The target was a cobalamin biosynthesis protein from Bacillales, possibly a single domain of it, and the binder was a nanobody (VHH). All structures and effects described here came from computational prediction and scoring of the binding interface, not from measurement.

Target sequence: MTTWNLSETKHHVLICNGSSCMRKGGEEATQAFRDEITKLDLDSTIHTTRTRCNGRCKDACVAIVYPEGTWYKGLTPELSREIVQQHLVKGEIVEEAVIYQYENNSFTPPVNSKSIKGIEKPVKENV

Starting design: EVQLVESGGGLVQAGGSLRLSCVASGIFYELDNMAWYRQPPGNERDWVATIILKKLIYADSVKGRFTVSRDNAKNTLYLQMNSLEPEDTATYYCWDISRKIWGQGTLVTVSS

The predicted pose of the binder on its target:
Amino acid sequence: MTTWNLSETKHHVLICNGSSCMRKGGEEATQAFRDEITKLDLDSTIHTTRTRCNGRCKDACVAIVYPEGTWYKGLTPELSREIVQQHLVKGEIVEEAVIYQYENNSFTPPVNSKSIKGIEKPVKENV
Amino acid sequence: EVQLVESGGGLVQAGGSLRLSCVASGIFYELDNMAWYRQPPGNERDWVATIILKKLIYADSVKGRFTVSRDNAKNTLYLQMNSLEPEDTATYYCWDISRKIWGQGTLVTVSS
Repeated sequence: MTTWNLSETKHHVLICNGSSCMRKGGEEATQAFRDEITKLDLDSTIHTTRTRCNGRCKDACVAIVYPEGTWYKGLTPELSREIVQQHLVKGEIVEEAVIYQYENNSFTPPVNSKSIKGIEKPVKENV
Repeated sequence: EVQLVESGGGLVQAGGSLRLSCVASGIFYELDNMAWYRQPPGNERDWVATIILKKLIYADSVKGRFTVSRDNAKNTLYLQMNSLEPEDTATYYCWDISRKIWGQGTLVTVSS
């Protein structure tokens, strides 16, 4: 049981370890993410959390980067290392793997994205 | 409301040194997640270095020759460039990673 001090955290990464993501190599992707952070000596500035399902299982394995609110799909060990090196170090989003970005007060797919739309959430109608 | 302005570029002979400055405008500006990029003539921007809090990370091509430093009292990020080579010729930009703001760039020309 660990209680980390997060005061110097500049990025928080949520890595999906739900059933579908784990079947698609989520453990290896998580470990590659963490190993790259440690290799670059960035553990004090980048915090990672293993999560249960995030509701995007067809995009497995999923990772989410804060504070930007960027959702990534298809995590592999290679993509995990690329996200650390490109997005978290250089500030360059790995655009080909993005499913959502937070822009203009909403989460939207990138321009020209062929993202999976997903199932519409129910809305209560007023009559 | 926030702007980044680079300066200190110019013409220098190979083997020489130059110090670039990136001044950030704005009250309570924090220079704790910044990068230097460069764009050689006719090419894409290349990453040079990143500062994230107290950590400094350099591209392999500049390690040992370039040093990033910061003066928070002046809201200024520096790039000290030593042992310059003609391949270092580029427009140099500072990039605020958190705010997604580019500076206007400063041209460095290294003559052989």

Residues are numbered sequentially along each chain, without an antibody numbering scheme.

The starting design used both its CDR loops and its framework. Asp32 in CDR1 formed a salt bridge with target Lys10. In CDR2, Ile52 and Leu53 lay against target Lys10 and Thr45, Lys55 paired with target Asp41, and Ile57 rested on target Leu42 and Val89. Binder Tyr37, Trp47 and Thr50 met the helical residues Val89 and Lys90 of the target, while Ile97 in CDR3 covered target Lys90 and Gly91. This design served as the first lead.

## Variant 1: K100R

Lys100 in CDR3 only grazed target Glu68 and Gly91. With K100R, predicted affinity was essentially unchanged, and the starting design remained the current lead. Arginine hydrogen-bonded to the backbone of target Gly91 and reached Ile93, while binder Ile52 lost contact with target Lys10. These shifts may have offset each other.

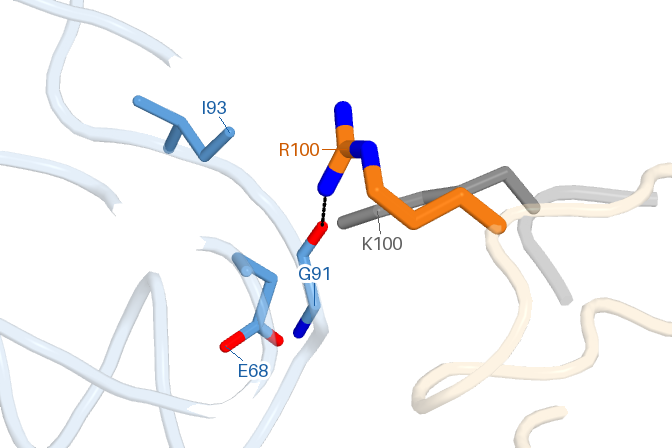
K100R beside target Glu68, Gly91 and Ile93, with the old side chain in gray, the new one in orange and target residues in blue. These views use one predicted model apiece and draw its polar contacts as dashes; the text follows the consensus of the predictions, so the two can differ.

## Variant 2: I52F

I52F put an aromatic ring in place of the CDR2 isoleucine that sat against target Lys10 and Thr45. The substitution was computed to be strongly unfavorable and was dropped. The complex could not be modelled with confidence, so no new contacts could be read, but the ring may have been too bulky for this site.

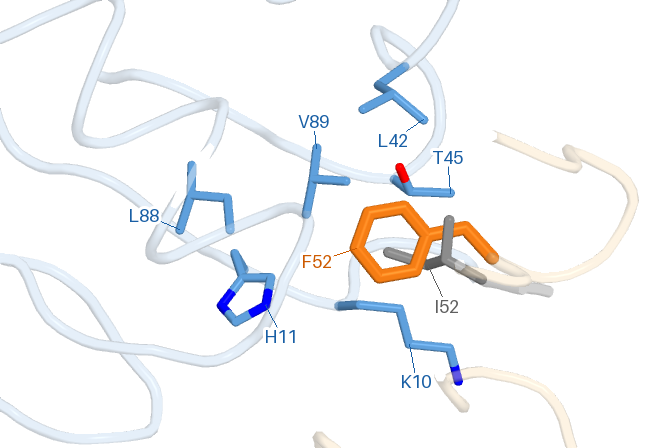
I52F with target Lys10, His11, Leu42 and Thr45.

## Variant 3: W95I

Trp95 in CDR3 made only faint contact with target Lys90 and Gly91. W95I was computed to be neutral and was not kept. Isoleucine still brushed Lys90, and binder Asn33 and Lys100 picked up contacts elsewhere. The large indole ring apparently contributed little in this design.

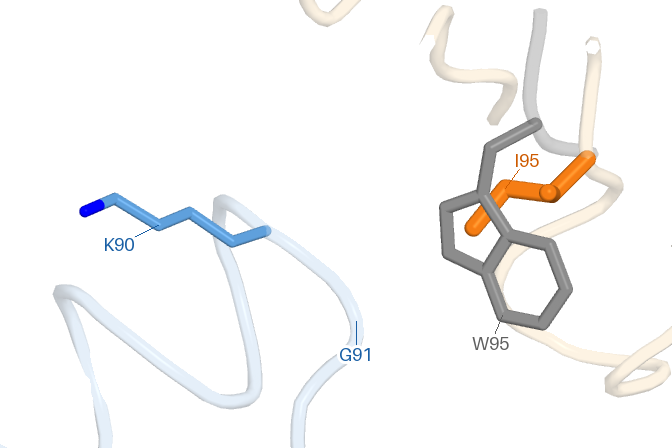
W95I near target Lys90 and Gly91.

## Variant 4: I57L

I57L moved the side-chain branch of a CDR2 residue that rested on target Leu42 and Val89. Predicted affinity stayed about the same, as did the current lead. Leucine kept both contacts and extended to target Leu40. A hydrophobic residue of equal size seemed to serve equally well, and reaching Leu40 was not by itself enough for a gain.

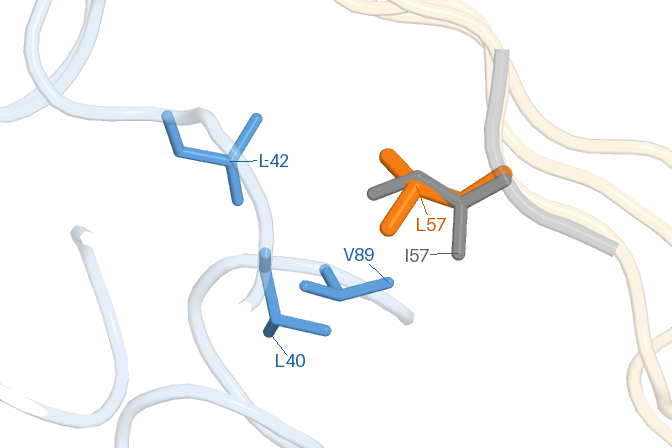
I57L against target Leu40, Leu42 and Val89.

## Variant 5: L53E

Leu53 in CDR2 lay across target Glu8, Lys10 and Thr45, and L53E gave this position a negative charge. There was no clear predicted gain or loss, so leucine stayed. Glutamate touched the same residues and formed a salt bridge with Lys10, but it also sat close to the like charge of Glu8. Attraction and repulsion plausibly cancelled.

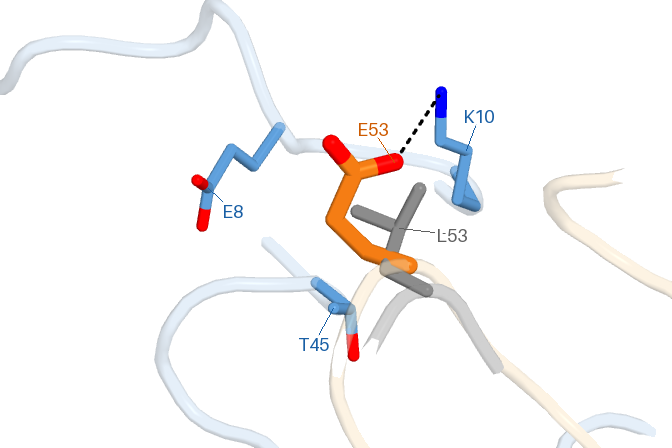
L53E among target Glu8, Lys10 and Thr45.

## Variant 6: I57P

I57P placed proline at the CDR2 position touching target Leu42 and Val89. Predicted affinity was lower, and the variant was set aside. Proline retained Val89 but lost Leu42, and a new salt bridge between binder Lys54 and target Glu8 did not compensate. The compact ring probably covered too little of the hydrophobic patch, and it may also have constrained the backbone.

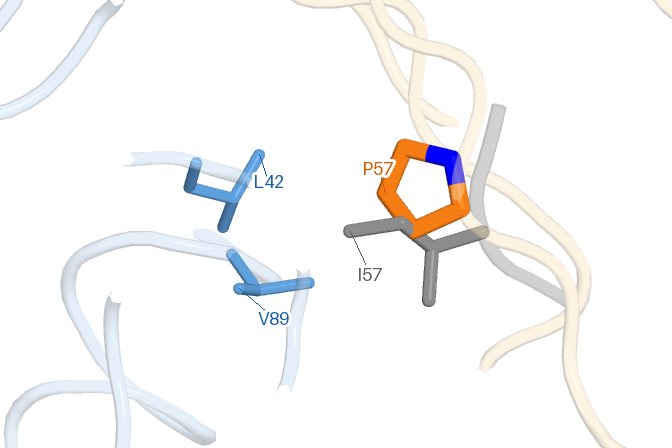
I57P with target Leu42 and Val89.

## Variant 7: K55R, I57A and I97V

This variant combined K55R and I57A in CDR2 with I97V in CDR3. Lys55 had paired with target Asp41 and touched Leu42, Ile57 had covered target Leu42 and Val89, and Ile97 had met target Lys90 and Gly91. The result was a large predicted loss, and none was retained. No reliable binding arrangement emerged. Trimming two hydrophobic side chains could have undermined the interface, though no single substitution could be blamed.

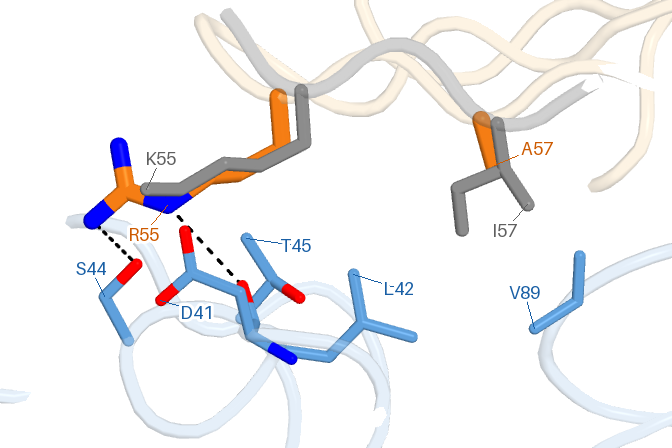
K55R and I57A near target Asp41, Leu42, Thr45 and Val89.

## Variant 8: L53Q, K55Y and W95T

L53Q replaced the leucine on target Glu8, Lys10 and Thr45, K55Y replaced the lysine on target Asp41 and Leu42, and W95T replaced the tryptophan skimming target Lys90 and Gly91. Together they were computed to be neutral, leaving the starting design as the current lead.

Gln53 kept its neighbors and hydrogen-bonded to the backbone of target Glu8. Tyr55 lay against target Leu42 and Thr45 and hydrogen-bonded to Ser44, while Thr95 made no lasting contact. The salt bridge to target Asp41 therefore looked replaceable, at least in this combination.

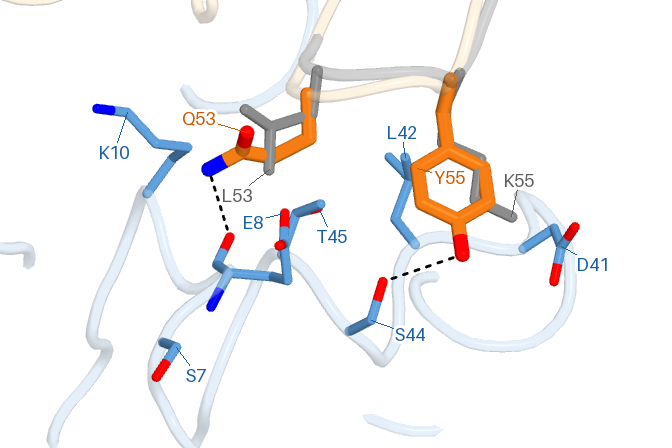
L53Q and K55Y with target Glu8, Lys10, Asp41, Leu42, Ser44 and Thr45.

## Variant 9: T50N

Thr50 in CDR2 both touched target Val89 and hydrogen-bonded to its backbone. T50N gave much lower predicted affinity and was discarded. The modelled complex was too uncertain to interpret. Threonine offers a hydroxyl and a methyl group within a short reach, and the longer, more polar asparagine may have been unable to fill both roles.

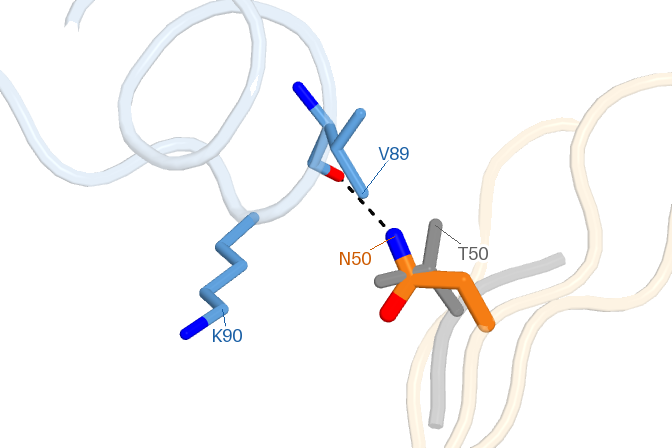
T50N beside target Val89 and Lys90.

## Variant 10: K55T

K55T put a short, uncharged side chain where Lys55 had formed a salt bridge with target Asp41 and touched Leu42. It was computed to be favorable, and this variant became the current lead. Threonine hydrogen-bonded to the backbone of Asp41 and nestled against both residues, although binder Ile52 lost contact with target Lys10. A short-range hydrogen bond may have suited this target loop better than an ion pair made by a long, flexible lysine.

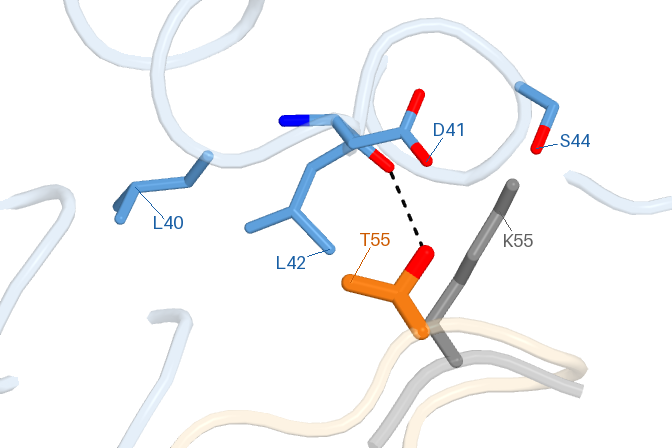
K55T against target Leu40, Asp41, Leu42 and Ser44.

## Variant 11: L53G, I97S and S98A

L53G removed the CDR2 side chain lying on target Glu8, Lys10 and Thr45. In CDR3, I97S replaced a residue that now only skimmed target Val89, Lys90 and Gly91, and S98A replaced one with no consistent contact. The combination brought a predicted gain, and all three joined K55T in the current lead.

Gly53 made only slight contact, Ser97 settled against target Gly91, and Ala98 brushed target Pro67 and Glu68. Binder Asn33 gained a hydrogen bond to target His11, and Ile52 regained target Lys10. However, binder Asp32 came near the like charge of target Glu8, and it and Thr55 each lost some packing. Smaller side chains may have let the loops reseat, but the credit could not be divided among them.

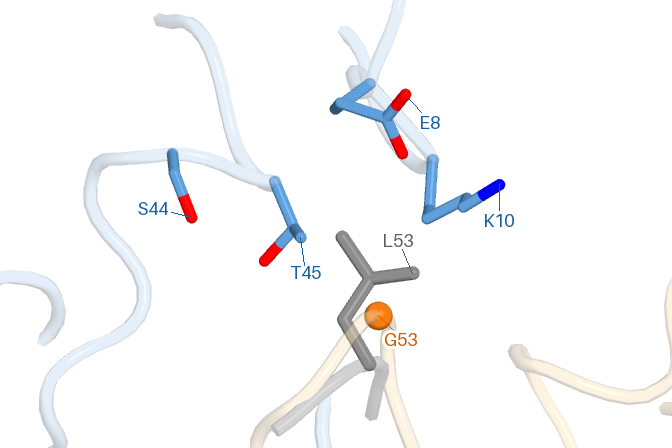
L53G near target Glu8, Lys10, Ser44 and Thr45.

## Variant 12: I57V

I57V removed one carbon from the CDR2 side chain on target Leu42 and Val89. Predicted affinity was much lower, so isoleucine stayed. Like proline, valine kept Val89 but lost Leu42. That shared loss suggested that position 57 needed to span both residues, although the contacts did not explain why so small a change cost so much.

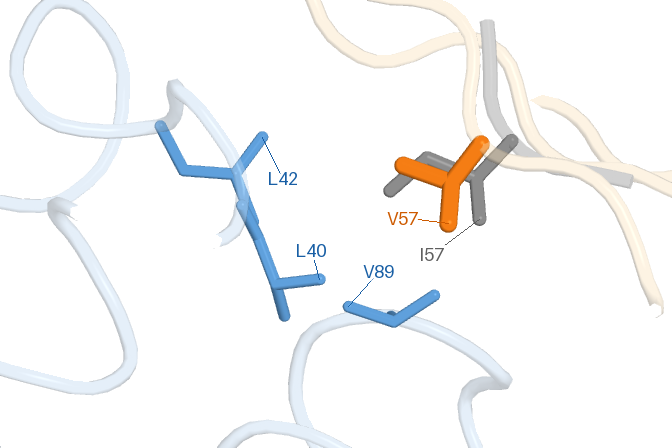
I57V with target Leu40, Leu42 and Val89.

## Variant 13: N33T

In the current lead, Asn33 of CDR1 lay against target Lys10 and hydrogen-bonded to His11. N33T was computed to be unfavorable and was not adopted. Threonine made only glancing contact with either residue, and the hydrogen bond disappeared. It was probably too short to reach as the amide had, and relief of the repulsion between binder Asp32 and target Glu8 did not make up the difference.

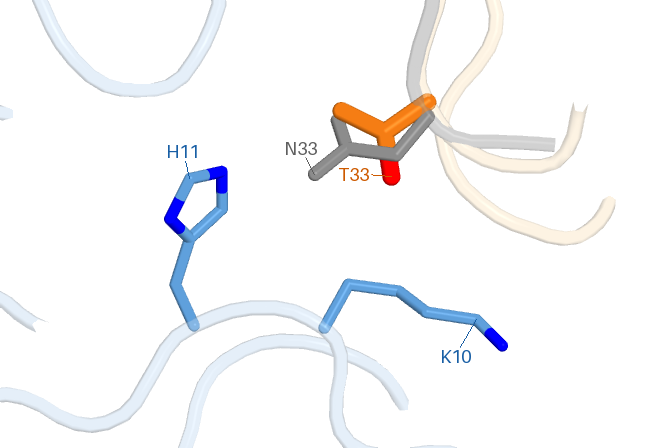
N33T beside target Lys10 and His11.

## Variant 14: I57F

I57F introduced an aromatic ring at the CDR2 position resting on target Leu42 and Val89. Predicted affinity was higher, and the substitution was added to the current lead. Phenylalanine spanned target Leu40, Leu42 and Val89, while binder Ala98 made firmer contact with target Pro67. Leucine had reached the same three residues without benefit, so the broader ring likely helped by covering the patch more fully.

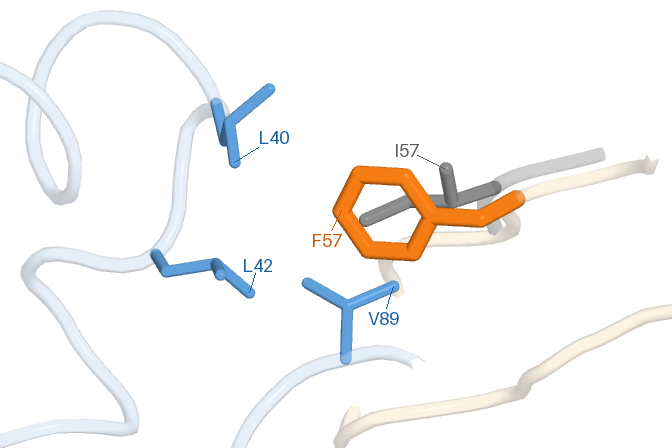
I57F against target Leu40, Leu42 and Val89.

## Variant 15: I52F, F57L and K100R

This variant carried I52F, F57L and K100R. In the current lead, Ile52 touched target Lys10, Leu42 and Thr45, Phe57 covered target Leu40, Leu42 and Val89, and Lys100 hydrogen-bonded to the backbone of target Tyr102. The set produced a large predicted loss and was dropped.

Phe52 left target Lys10 and took up His11 and Ile46, Leu57 lost target Leu40, and binder Thr55 lost its hydrogen bond. Arg100 traded its backbone bond for a salt bridge with target Glu103. Given its earlier result alone, I52F was a likely contributor, perhaps by displacing CDR2, but its share was not isolated here.

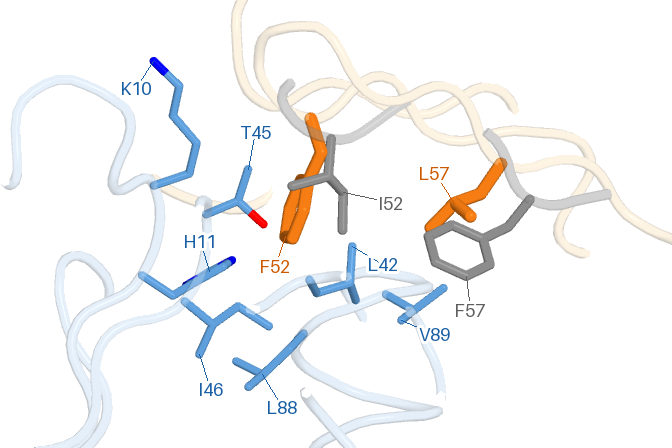
I52F and F57L with target Lys10, His11, Leu42, Thr45, Ile46 and Val89.

## Variant 16: D32E, I52S and T55K

D32E lengthened the CDR1 residue paired with target Lys10 and close to Glu8. I52S replaced the isoleucine on target Lys10, Leu42 and Thr45, and T55K replaced the threonine bonded to the backbone of target Asp41. The combination was computed to be strongly unfavorable, and the current lead stood.

Glu32 kept both the salt bridge and the nearby like charge. Ser52 lost target Leu42 and only grazed its other neighbors, while Lys55 again formed a salt bridge with target Asp41. Reduced hydrophobic packing and reversal of the earlier K55T gain could both have contributed.

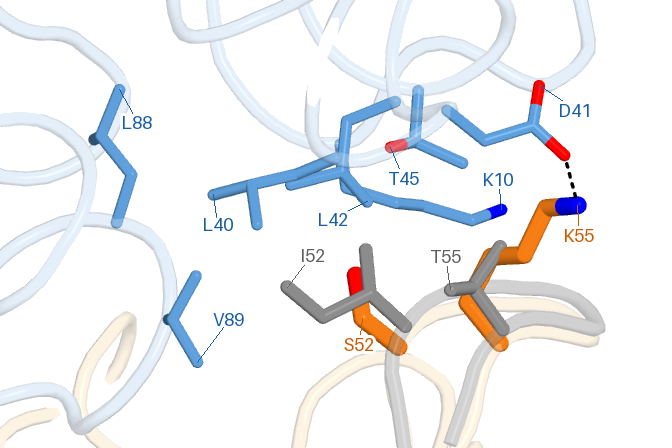
I52S and T55K near target Lys10, Asp41, Leu42 and Thr45.

## Variant 17: N33D, W95T and K100Y

N33D, W95T and K100Y each altered a hydrogen-bonding residue. Asn33 touched target Lys10 and bonded to His11, while Trp95 and Lys100 now bonded to the backbones of target Gly91 and Tyr102, respectively. Predicted affinity was far lower, and the substitutions were not kept.

Asp33 held the His11 bond but lost Lys10. Thr95 had no persistent contact, Tyr100 merely brushed target Glu68, and binder Ser97 and Ala98 lost their packing. CDR3 appeared to have disengaged. Trp95 may have mattered more here than in the starting design, where it lacked that bond, but the effects could not be separated.

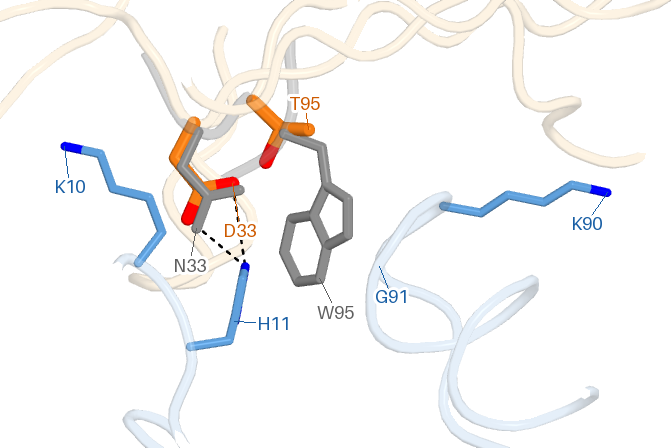
N33D and W95T with target Lys10, His11, Lys90 and Gly91.

## The final design

Variant 14 was the best overall, carrying L53G, K55T, I57F, I97S and S98A. Its interface was confidently modelled, and its predicted affinity was much higher than that of the starting design.

Final sequence: EVQLVESGGGLVQAGGSLRLSCVASGIFYELDNMAWYRQPPGNERDWVATIIGKTLFYADSVKGRFTVSRDNAKNTLYLQMNSLEPEDTATYYCWDSARKIWGQGTLVTVSS

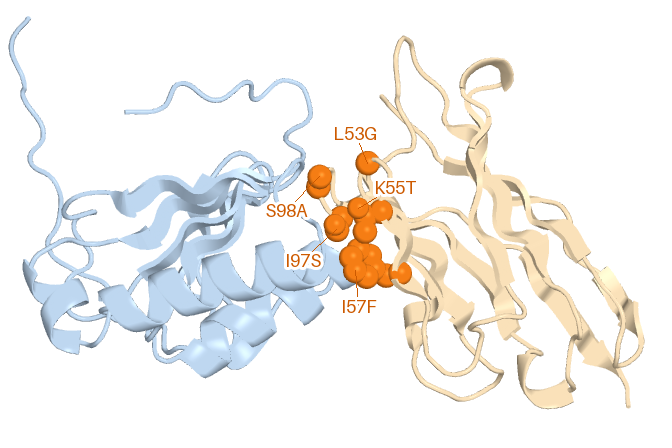
The final complex, with the target in pale blue, the binder in pale orange and side chains that differ from the start as orange spheres.

## What this target wanted from a binder

The predictions favored an interface built around CDR2, with a large hydrophobic residue at binder position 57 covering target Leu40, Leu42 and Val89. Phenylalanine did best, while valine and proline fell short. Nearby, they favored a medium-sized aliphatic Ile52 and small hydroxyl side chains, Thr50 and Thr55, bonded to the backbones of target Val89 and Asp41. Position 53 tolerated varied chemistry, including glycine.

In CDR1, the best design paired Asp32 with target Lys10 and the amide of Asn33 with target His11. Framework Tyr37 and Trp47 held target Lys90. In CDR3, small residues at 97 and 98 were favored as a set with Gly53, while Trp95 and Lys100 bonded to the target backbone, though neither bond was tested alone.

The predictions argued against shrinking position 57, phenylalanine at 52, asparagine at 50 and threonine at 33. They also gave little reason to pursue extra salt bridges, which brought no net gain where they appeared. Close hydrophobic coverage and short hydrogen bonds to the target backbone were the better guides.